Biochemist: Which surface of the target, a thioredoxin family protein from Bacteroidota, does this 67-residue minibinder cover?

The target sequence is MTFQDYLELFEHIVSGKLTQPPYDETDMLDYTKMNYTRMNRWLKTGQILPALNLAIKNIQQSQVWELITEPWCGDAAHSVPFIYLLSELNPNIHLNIQLRDSGSEIDQYLYHGAKAIPRLIVRNDRQEDIFIWGPRPHDAQQLFLQLKGDNTSYEDLKIQIQHWYNQNKGVMLQEEIMAGLVK

The starting binder is NMTDEEAAAEIERLLPKGQANNYTEEEGLRLMRLFDEYGMHIIATSGDPAMIRAAKAARRFLYLFLF

This is the structural model for those sequences.
């Protein structure tokens, strides 16, 4: 689907126009409402690194950006908006959204054996994988592993990971995407 | 090669350990695979409310914290 289709789906879920699983459960719906707010904030206020803006604008060949995500995913709420903003910088980039649980390629892009999301697959004009990104920026993943190792409760872990994303403001995600694109 | 009943029982055994952050990486992957192979199917097709509740609780945990 397009990013506009994804936004419409997201809006229909949070407004109660769609009640499909898992959004028929109150906890999942409430968390998805928070993700909608987070994503819209980054769409409005997210800043693109000048070096990455230049690198993307210089891409001369067509690329397909396959982004595997779901509205219920908290990490995606902080990554998907930046990936969309980046894709809009160059008409040679074609962003396609795949819902993880609705016919996606996730089984070919497992993260350490898990169907973790978001996953970005960048493909060239020959449909070859240029690089794969996700599910988290490196330091977010290291913080997660540290907090697990310290026996932190998952509620506190979620708060601290959320705080990390708010402070980082999409910077590490963009640095990692730039490193993959420049190869 | 588990039945839905066996998978729900194994989910019920692993889920509290996961919620307490008291399981191994291997146990975490096992819970994820059990949910993927059986949990989604149980939610969609089971006539047993207890098995549906177990699978839905695993989905909430995995989706909120691990996926």
């Amino acid at each position: 689907m397009t990013f506009q289709d994804y936004l419409e789906l997201f809006e229909h879920i949070v407004s109660g126009k769609l009640t499909q699983p898992p959004y028929d459960e109150t906890d999942m719906l409430d968390y998805t409402k928070m993700n909608y707010t987070r994503m819209n904030r980054w769409l409005k206020t997210g800043q693109i690194l000048p070096a990455l803006n230049l690198a993307i604008k210089n891409i001369q060949q067509s690329q397909v950006w396959e982004l595997i995500t779901e509205p219920w995913c908290g990490d995606a709420a902080h990554s998907v908006p930046f990936i969309y903003l980046l894709s809009e910088l160059n008409p040679n980039i074609h962003l396609n959204i795949q819902l993880r649980d609705s016919g996606s390629e996730i089984d070919q892009y497992l993260y350490h054996g898990a169907k973790a999301i978001p996953r970005l697959i960048v493909r060239n004009d020959r449909q070859e994988d240029i690089f794969i990104w996700g599910p988290r920026p490196h330091d977010a993943q290291q913080l997660f592993l540290q907090l697990k190792g310290d026996n932190t409760s998952y509620e506190d872990l979620k708060i601290q990971i959320q705080h990390w994303y708010n402070q980082n403001k999409g910077v590490m995600l963009q640095e990692e995407i730039m490193a993959g694109l420049v190869k | 090669n588990m039945t839905d009943e066996e998978a729900a029982a194994e989910i019920e055994r692993l889920l509290p350990k996961g919620q307490a952050n008291n399981y191994t990486e291997e146990e975490g992957l096992r819970l994820m695979r059990l949910f993927d192979e059986y949990g989604m199917h149980i939610i969609a097709t089971s006539g047993d409310p207890a098995m549906i509740r177990a699978a839905k609780a695993a989905r909430r945990f995995l989706y909120l914290f691990l996926f």

Structural biologist: It covers acidic and nonpolar side chains from P21 to Y31, loops around W72, R100 and K115, and a helical patch around Y154, mainly using its third helix. All structures and outcomes here are computed, so every statement about binding is a prediction from a modeled interface.

Biochemist: The first step edits the binder with G to L at position 18 and M to E at position 32. What happens?

Structural biologist: Predicted affinity decreases, so the start remains the incumbent, our best design so far. Position 18, in helix 1, only grazes target Y154 either way. In helix 2, E32 keeps methionine's contact with target A114 and hydrogen-bonds to K115's backbone, but hydrogen bonds to target T152 and R100 disappear elsewhere.

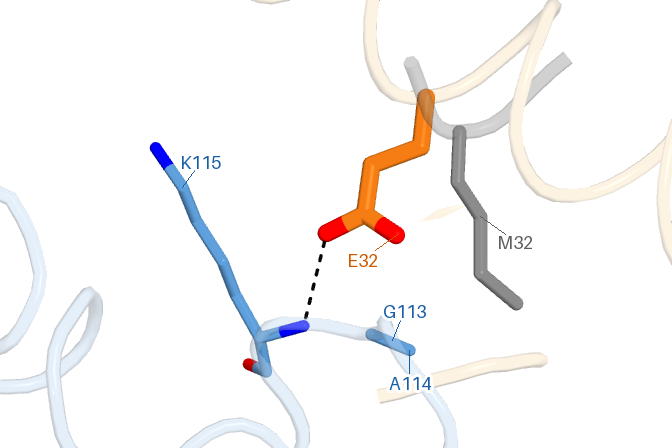
M to E at position 32 beside target G113, A114 and K115, with old side chains gray, new ones orange and target residues blue. Here and below, any dashes link polar atoms that lie close in one sampled model; only those that persist from model to model count as bonds in the text.

Biochemist: What about K to R at position 56 and F to Y at position 65, both in helix 3?

Structural biologist: The ranking holds about level, and neither is kept. R56 still lies against target E25 and adds a salt bridge to D24. Y65 trades packing on target E155 for a hydrogen bond. The extra polar contacts bring no clear net gain.

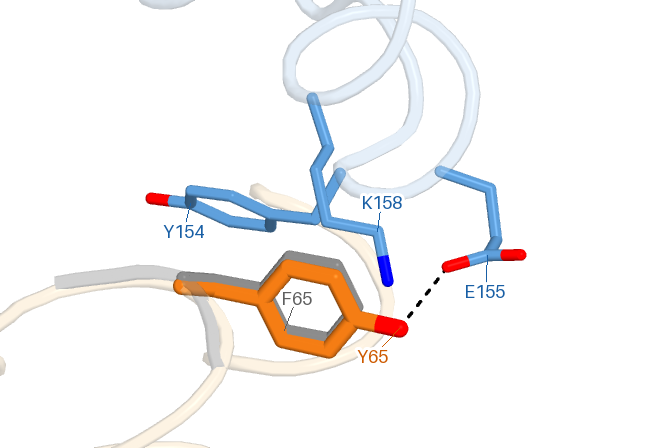
F to Y at position 65 with target Y154, E155 and K158.

Biochemist: And Y to F at position 63 with L to E at position 64?

Structural biologist: That ranks far worse, with no reliable binding arrangement. The incumbent's Y63 rests on target P22, M28 and W72 and hydrogen-bonds to R100 and D101, while L64 meets M28 and Y31. Removing the hydroxyl or putting charge against nonpolar surface could each be costly.

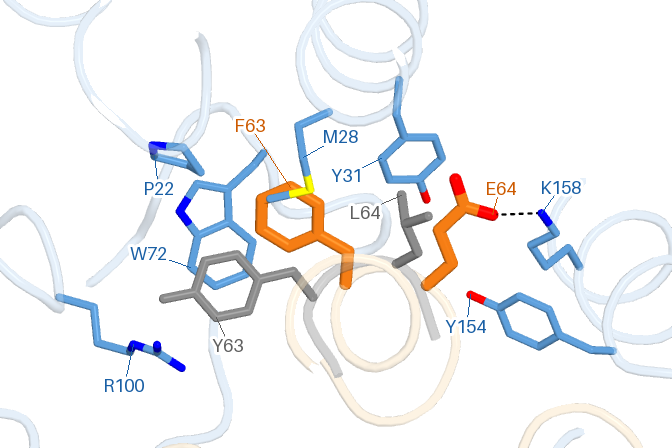
Y to F at position 63 and L to E at position 64, near target M28, Y31 and W72.

Biochemist: In helix 2, how do L to W at position 29 and D to S at position 36 fare?

Structural biologist: Predicted affinity decreases sharply. Tryptophan leaves leucine's contact with target G113 for Y111, H112, A114 and A116. Serine still touches target K115 but loses aspartate's salt bridge. Broader contact apparently cannot offset that loss, or the bulk itself fits poorly.

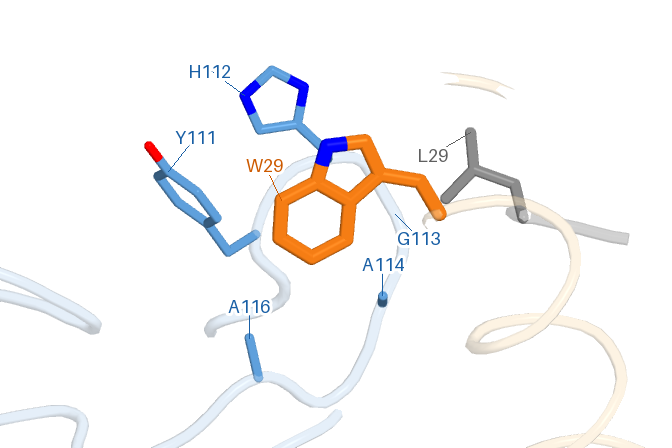
L to W at position 29 beside target Y111 through A114, and A116.

Biochemist: Suppose we take M to E at position 40 with K to R at position 56?

Structural biologist: This ranks better and becomes the incumbent. M40, in helix 2, has no steady partner, whereas E40 packs against target P21. R56 stays against target E25, and binder R59 gains a salt bridge to D24. Arginines plausibly suit this acidic patch, though neither edit is isolated.

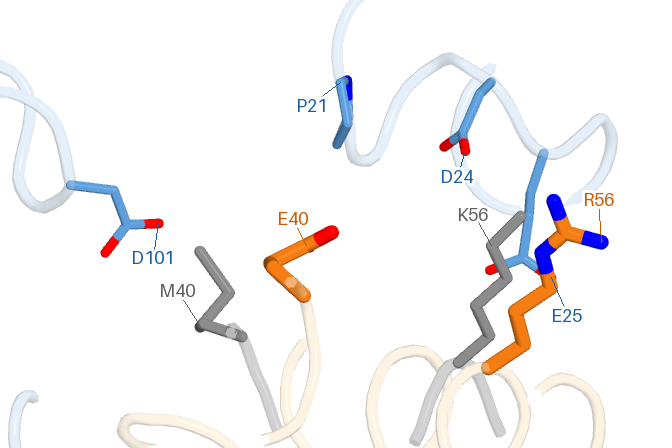
K to R at position 56 and M to E at position 40, with target P21, D24 and E25.

Biochemist: What comes of M to E at position 32 with F to Y at position 65?

Structural biologist: Predicted affinity is essentially unchanged, so the incumbent stays. E32 again adds a hydrogen bond to target K115's backbone, and Y65 covers target Y154, E155 and K158 as phenylalanine does. Both seem tolerated here.

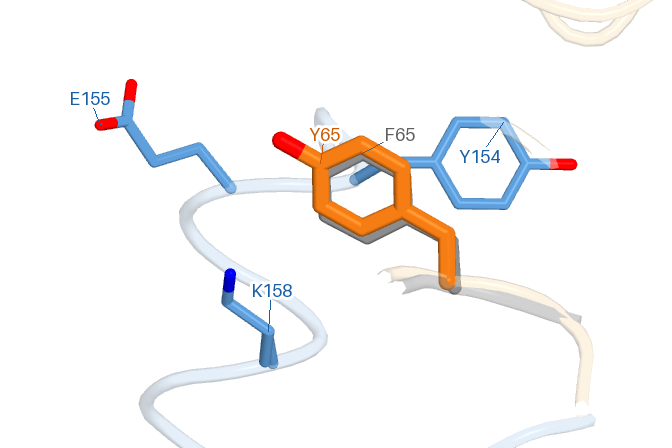
F to Y at position 65 among target Y154, E155 and K158.

Biochemist: And R to A at both positions 56 and 59?

Structural biologist: The design ranks far worse, and its placement becomes uncertain. Alanine cannot reproduce R56's packing on target E25, or R59's contact with P22 and salt bridges to D24 and E25. At least one of these long, basic side chains appears important.

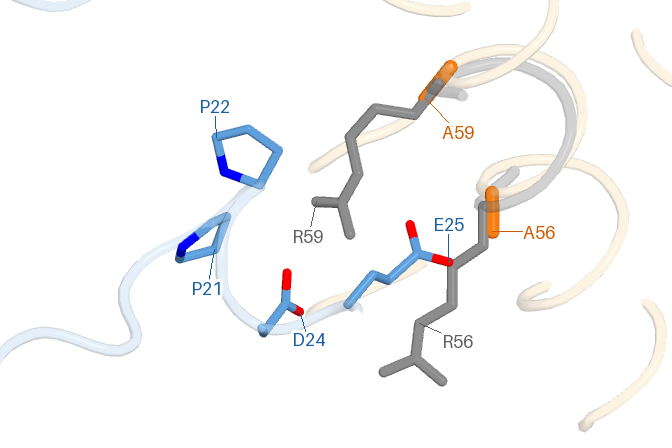
R to A at positions 56 and 59, overlaid on the earlier design's pose near target P22, D24 and E25.

Biochemist: Next comes R to E at position 53 with F to Y at position 67.

Structural biologist: Predicted affinity increases, and both carry forward. Position 53, in helix 3, has no steady target contact before or after. Terminal Y67 retains phenylalanine's packing on target W72 and R100 and its backbone hydrogen bond to I117, while leaving K115. These contacts don't explain the gain.

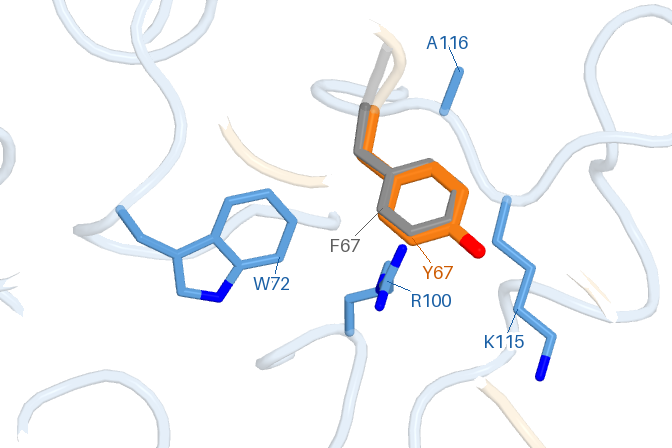
F to Y at position 67 with target W72, R100, K115 and A116.

Biochemist: How about Y to W at position 63 and F to Y at position 65?

Structural biologist: It ranks far worse, without a dependable pose. Since Y65 is tolerated in earlier pairings, suspicion falls on W63, whose larger ring may not fit tyrosine's place among target P22, M28 and W72.

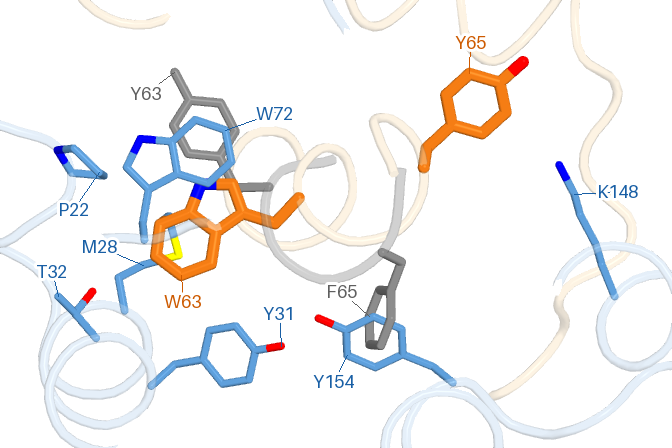
Y to W at position 63 and F to Y at position 65, near target M28, W72 and Y154.

Biochemist: What follows from F to Q at position 61 with Y to F at position 67?

Structural biologist: A large decrease in predicted affinity. Q61 still touches target Y154, but without an aromatic ring. F67 shifts to target A114 and A116, losing W72, R100 and the I117 hydrogen bond. Phenylalanine makes those contacts in the starting design, so Q61 may be unsettling the arrangement.

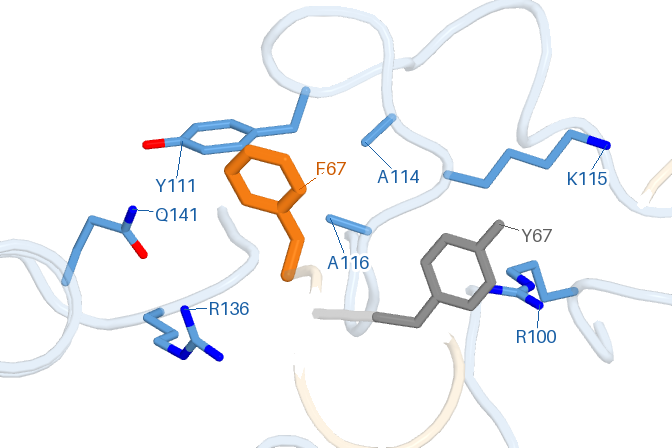
Y to F at position 67 near target R100, A114 and A116.

Biochemist: And F to I at position 65 with L to V at position 66?

Structural biologist: The ranking hardly moves, and neither is adopted. I65 keeps target Y154 and K158 but loses E155, suggesting a ring is optional there. L66 only brushes target A116, F144 and Y154, and V66 is similarly peripheral beside R136.

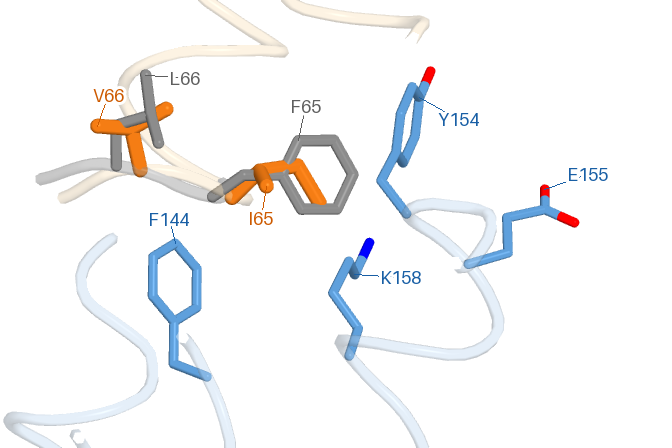
F to I at position 65 and L to V at position 66, with target F144, Y154, E155 and K158.

Biochemist: What do G to L at position 18 and L to I at position 64 do?

Structural biologist: Predicted affinity increases, giving a new incumbent. L18 still barely reaches target Y154, I64 keeps leucine's partners, target M28 and Y31, and binder Y23 gains a hydrogen bond to target K148. Isoleucine may fit better, or leucine may steady helix 1 more than glycine does.

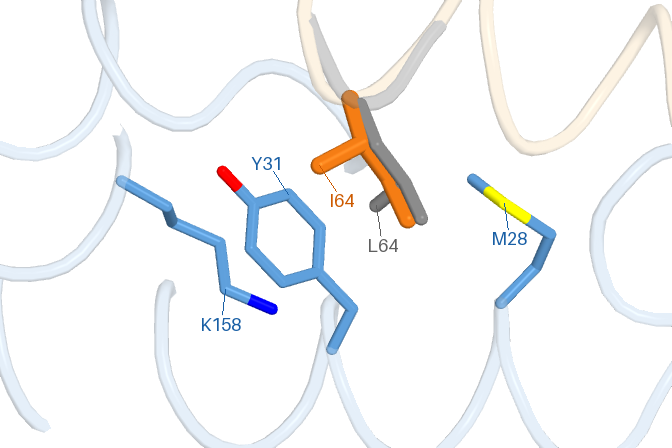
L to I at position 64 with target M28, Y31 and K158.

Biochemist: Then F to I at position 61 with F to R at position 65?

Structural biologist: This pair ranks far worse. I61 nearly loses target Y154, while R65 keeps Y154 but leaves K158, perhaps through charge repulsion. Binder N21 also loses its hydrogen bonds to target K148 and N151.

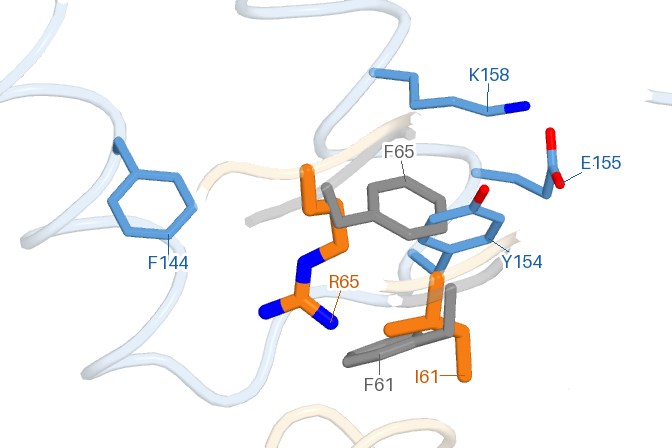
F to I at position 61 and F to R at position 65, near target Y154 and K158.

Biochemist: What about I to N at position 43 and F to R at position 61?

Structural biologist: Predicted affinity decreases steeply, and no trustworthy pose emerges. I43, in helix 2, only skims target D24, though it might support the binder's fold. R61 removes the ring against target Y154. Every replacement of F61 fares badly, but always alongside another edit.

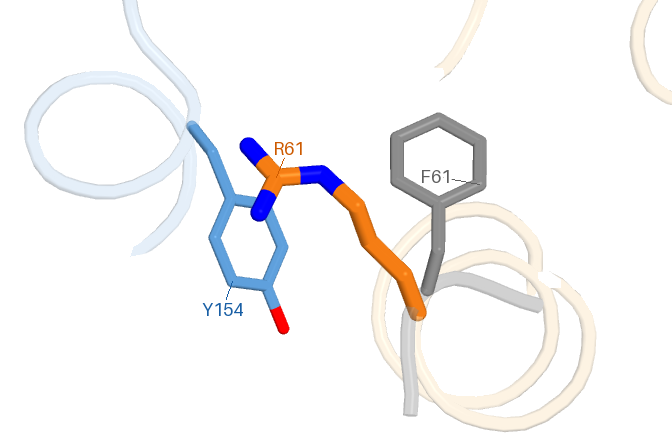
F to R at position 61 with target Y154.

Biochemist: And Q to A at position 19 with I to L at position 64?

Structural biologist: It ranks worse. Position 19, in helix 1, remains at the fringe of target Y154. L64 keeps target M28 and Y31 and even adds a backbone hydrogen bond to K158. The result fits a preference for isoleucine, although A19 could be responsible.

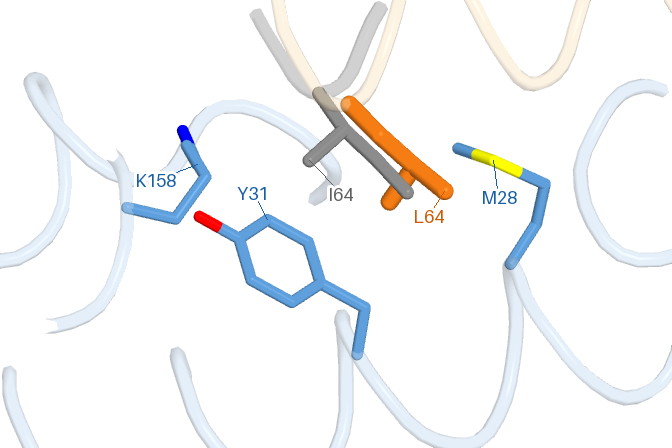
I to L at position 64 beside target M28, Y31 and K158.

Biochemist: How does N to G at position 21 fare with L to R at position 29?

Structural biologist: Predicted affinity decreases greatly. In the binder's loop, glycine forfeits asparagine's hydrogen bonds to target K148's backbone and N151, and binder Y23 loses its bond to K148. R29 only grazes target H112 and G113, whereas leucine packs against G113 and A114. Either loss could matter.

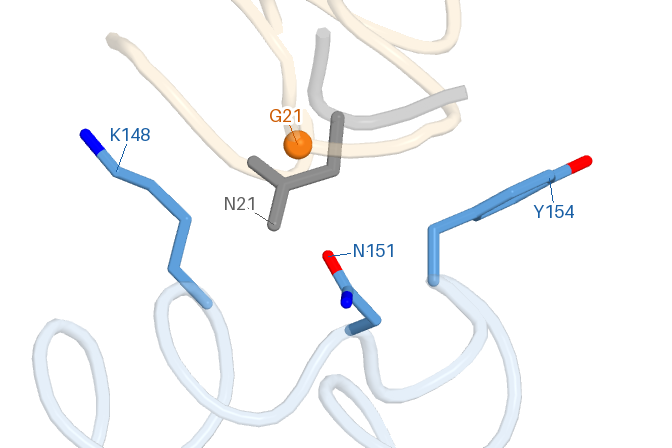
N to G at position 21 with target K148, N151 and Y154.

Biochemist: Which design is best overall?

Structural biologist: The incumbent carrying L18, E40, E53, R56, I64 and Y67. It ranks far better than the start, with a confidently predicted interface.

Its sequence is NMTDEEAAAEIERLLPKLQANNYTEEEGLRLMRLFDEYGEHIIATSGDPAMIEAARAARRFLYIFLY

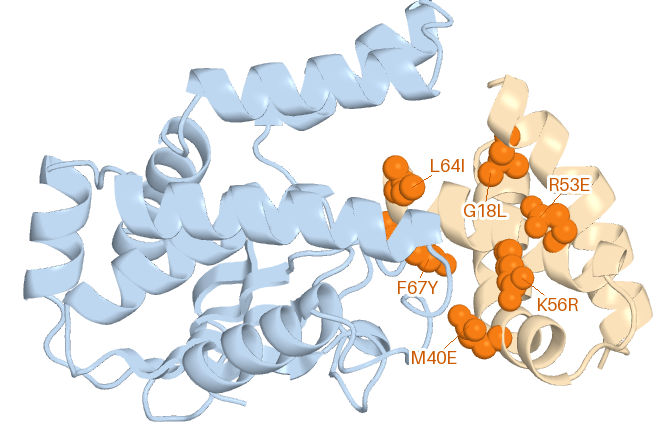
The final complex, with the target pale blue, the binder pale orange and side chains differing from the start as orange spheres.

Biochemist: So what does this target want from a binder?

Structural biologist: The predictions favor arginines at binder positions 56, 59 and 60 facing the target's acidic D24 and E25 patch. They favor Y63 against target P22, M28 and W72, nonpolar I64 against M28 and Y31, F61 against Y154, and Y67 against W72 and R100. Position 65 accepts phenylalanine, tyrosine or isoleucine. Around these, binder N21 and Y23 hydrogen-bond to target K148, L29 packs on G113 and A114, and D36 pairs with K115.

With the caution that every edit comes paired, the predictions disfavor tryptophan at binder position 29 or 63, charge at 29, 64 or 65, losing the ring at 61, and shortening the polar side chains at 21, 36, 56 and 59.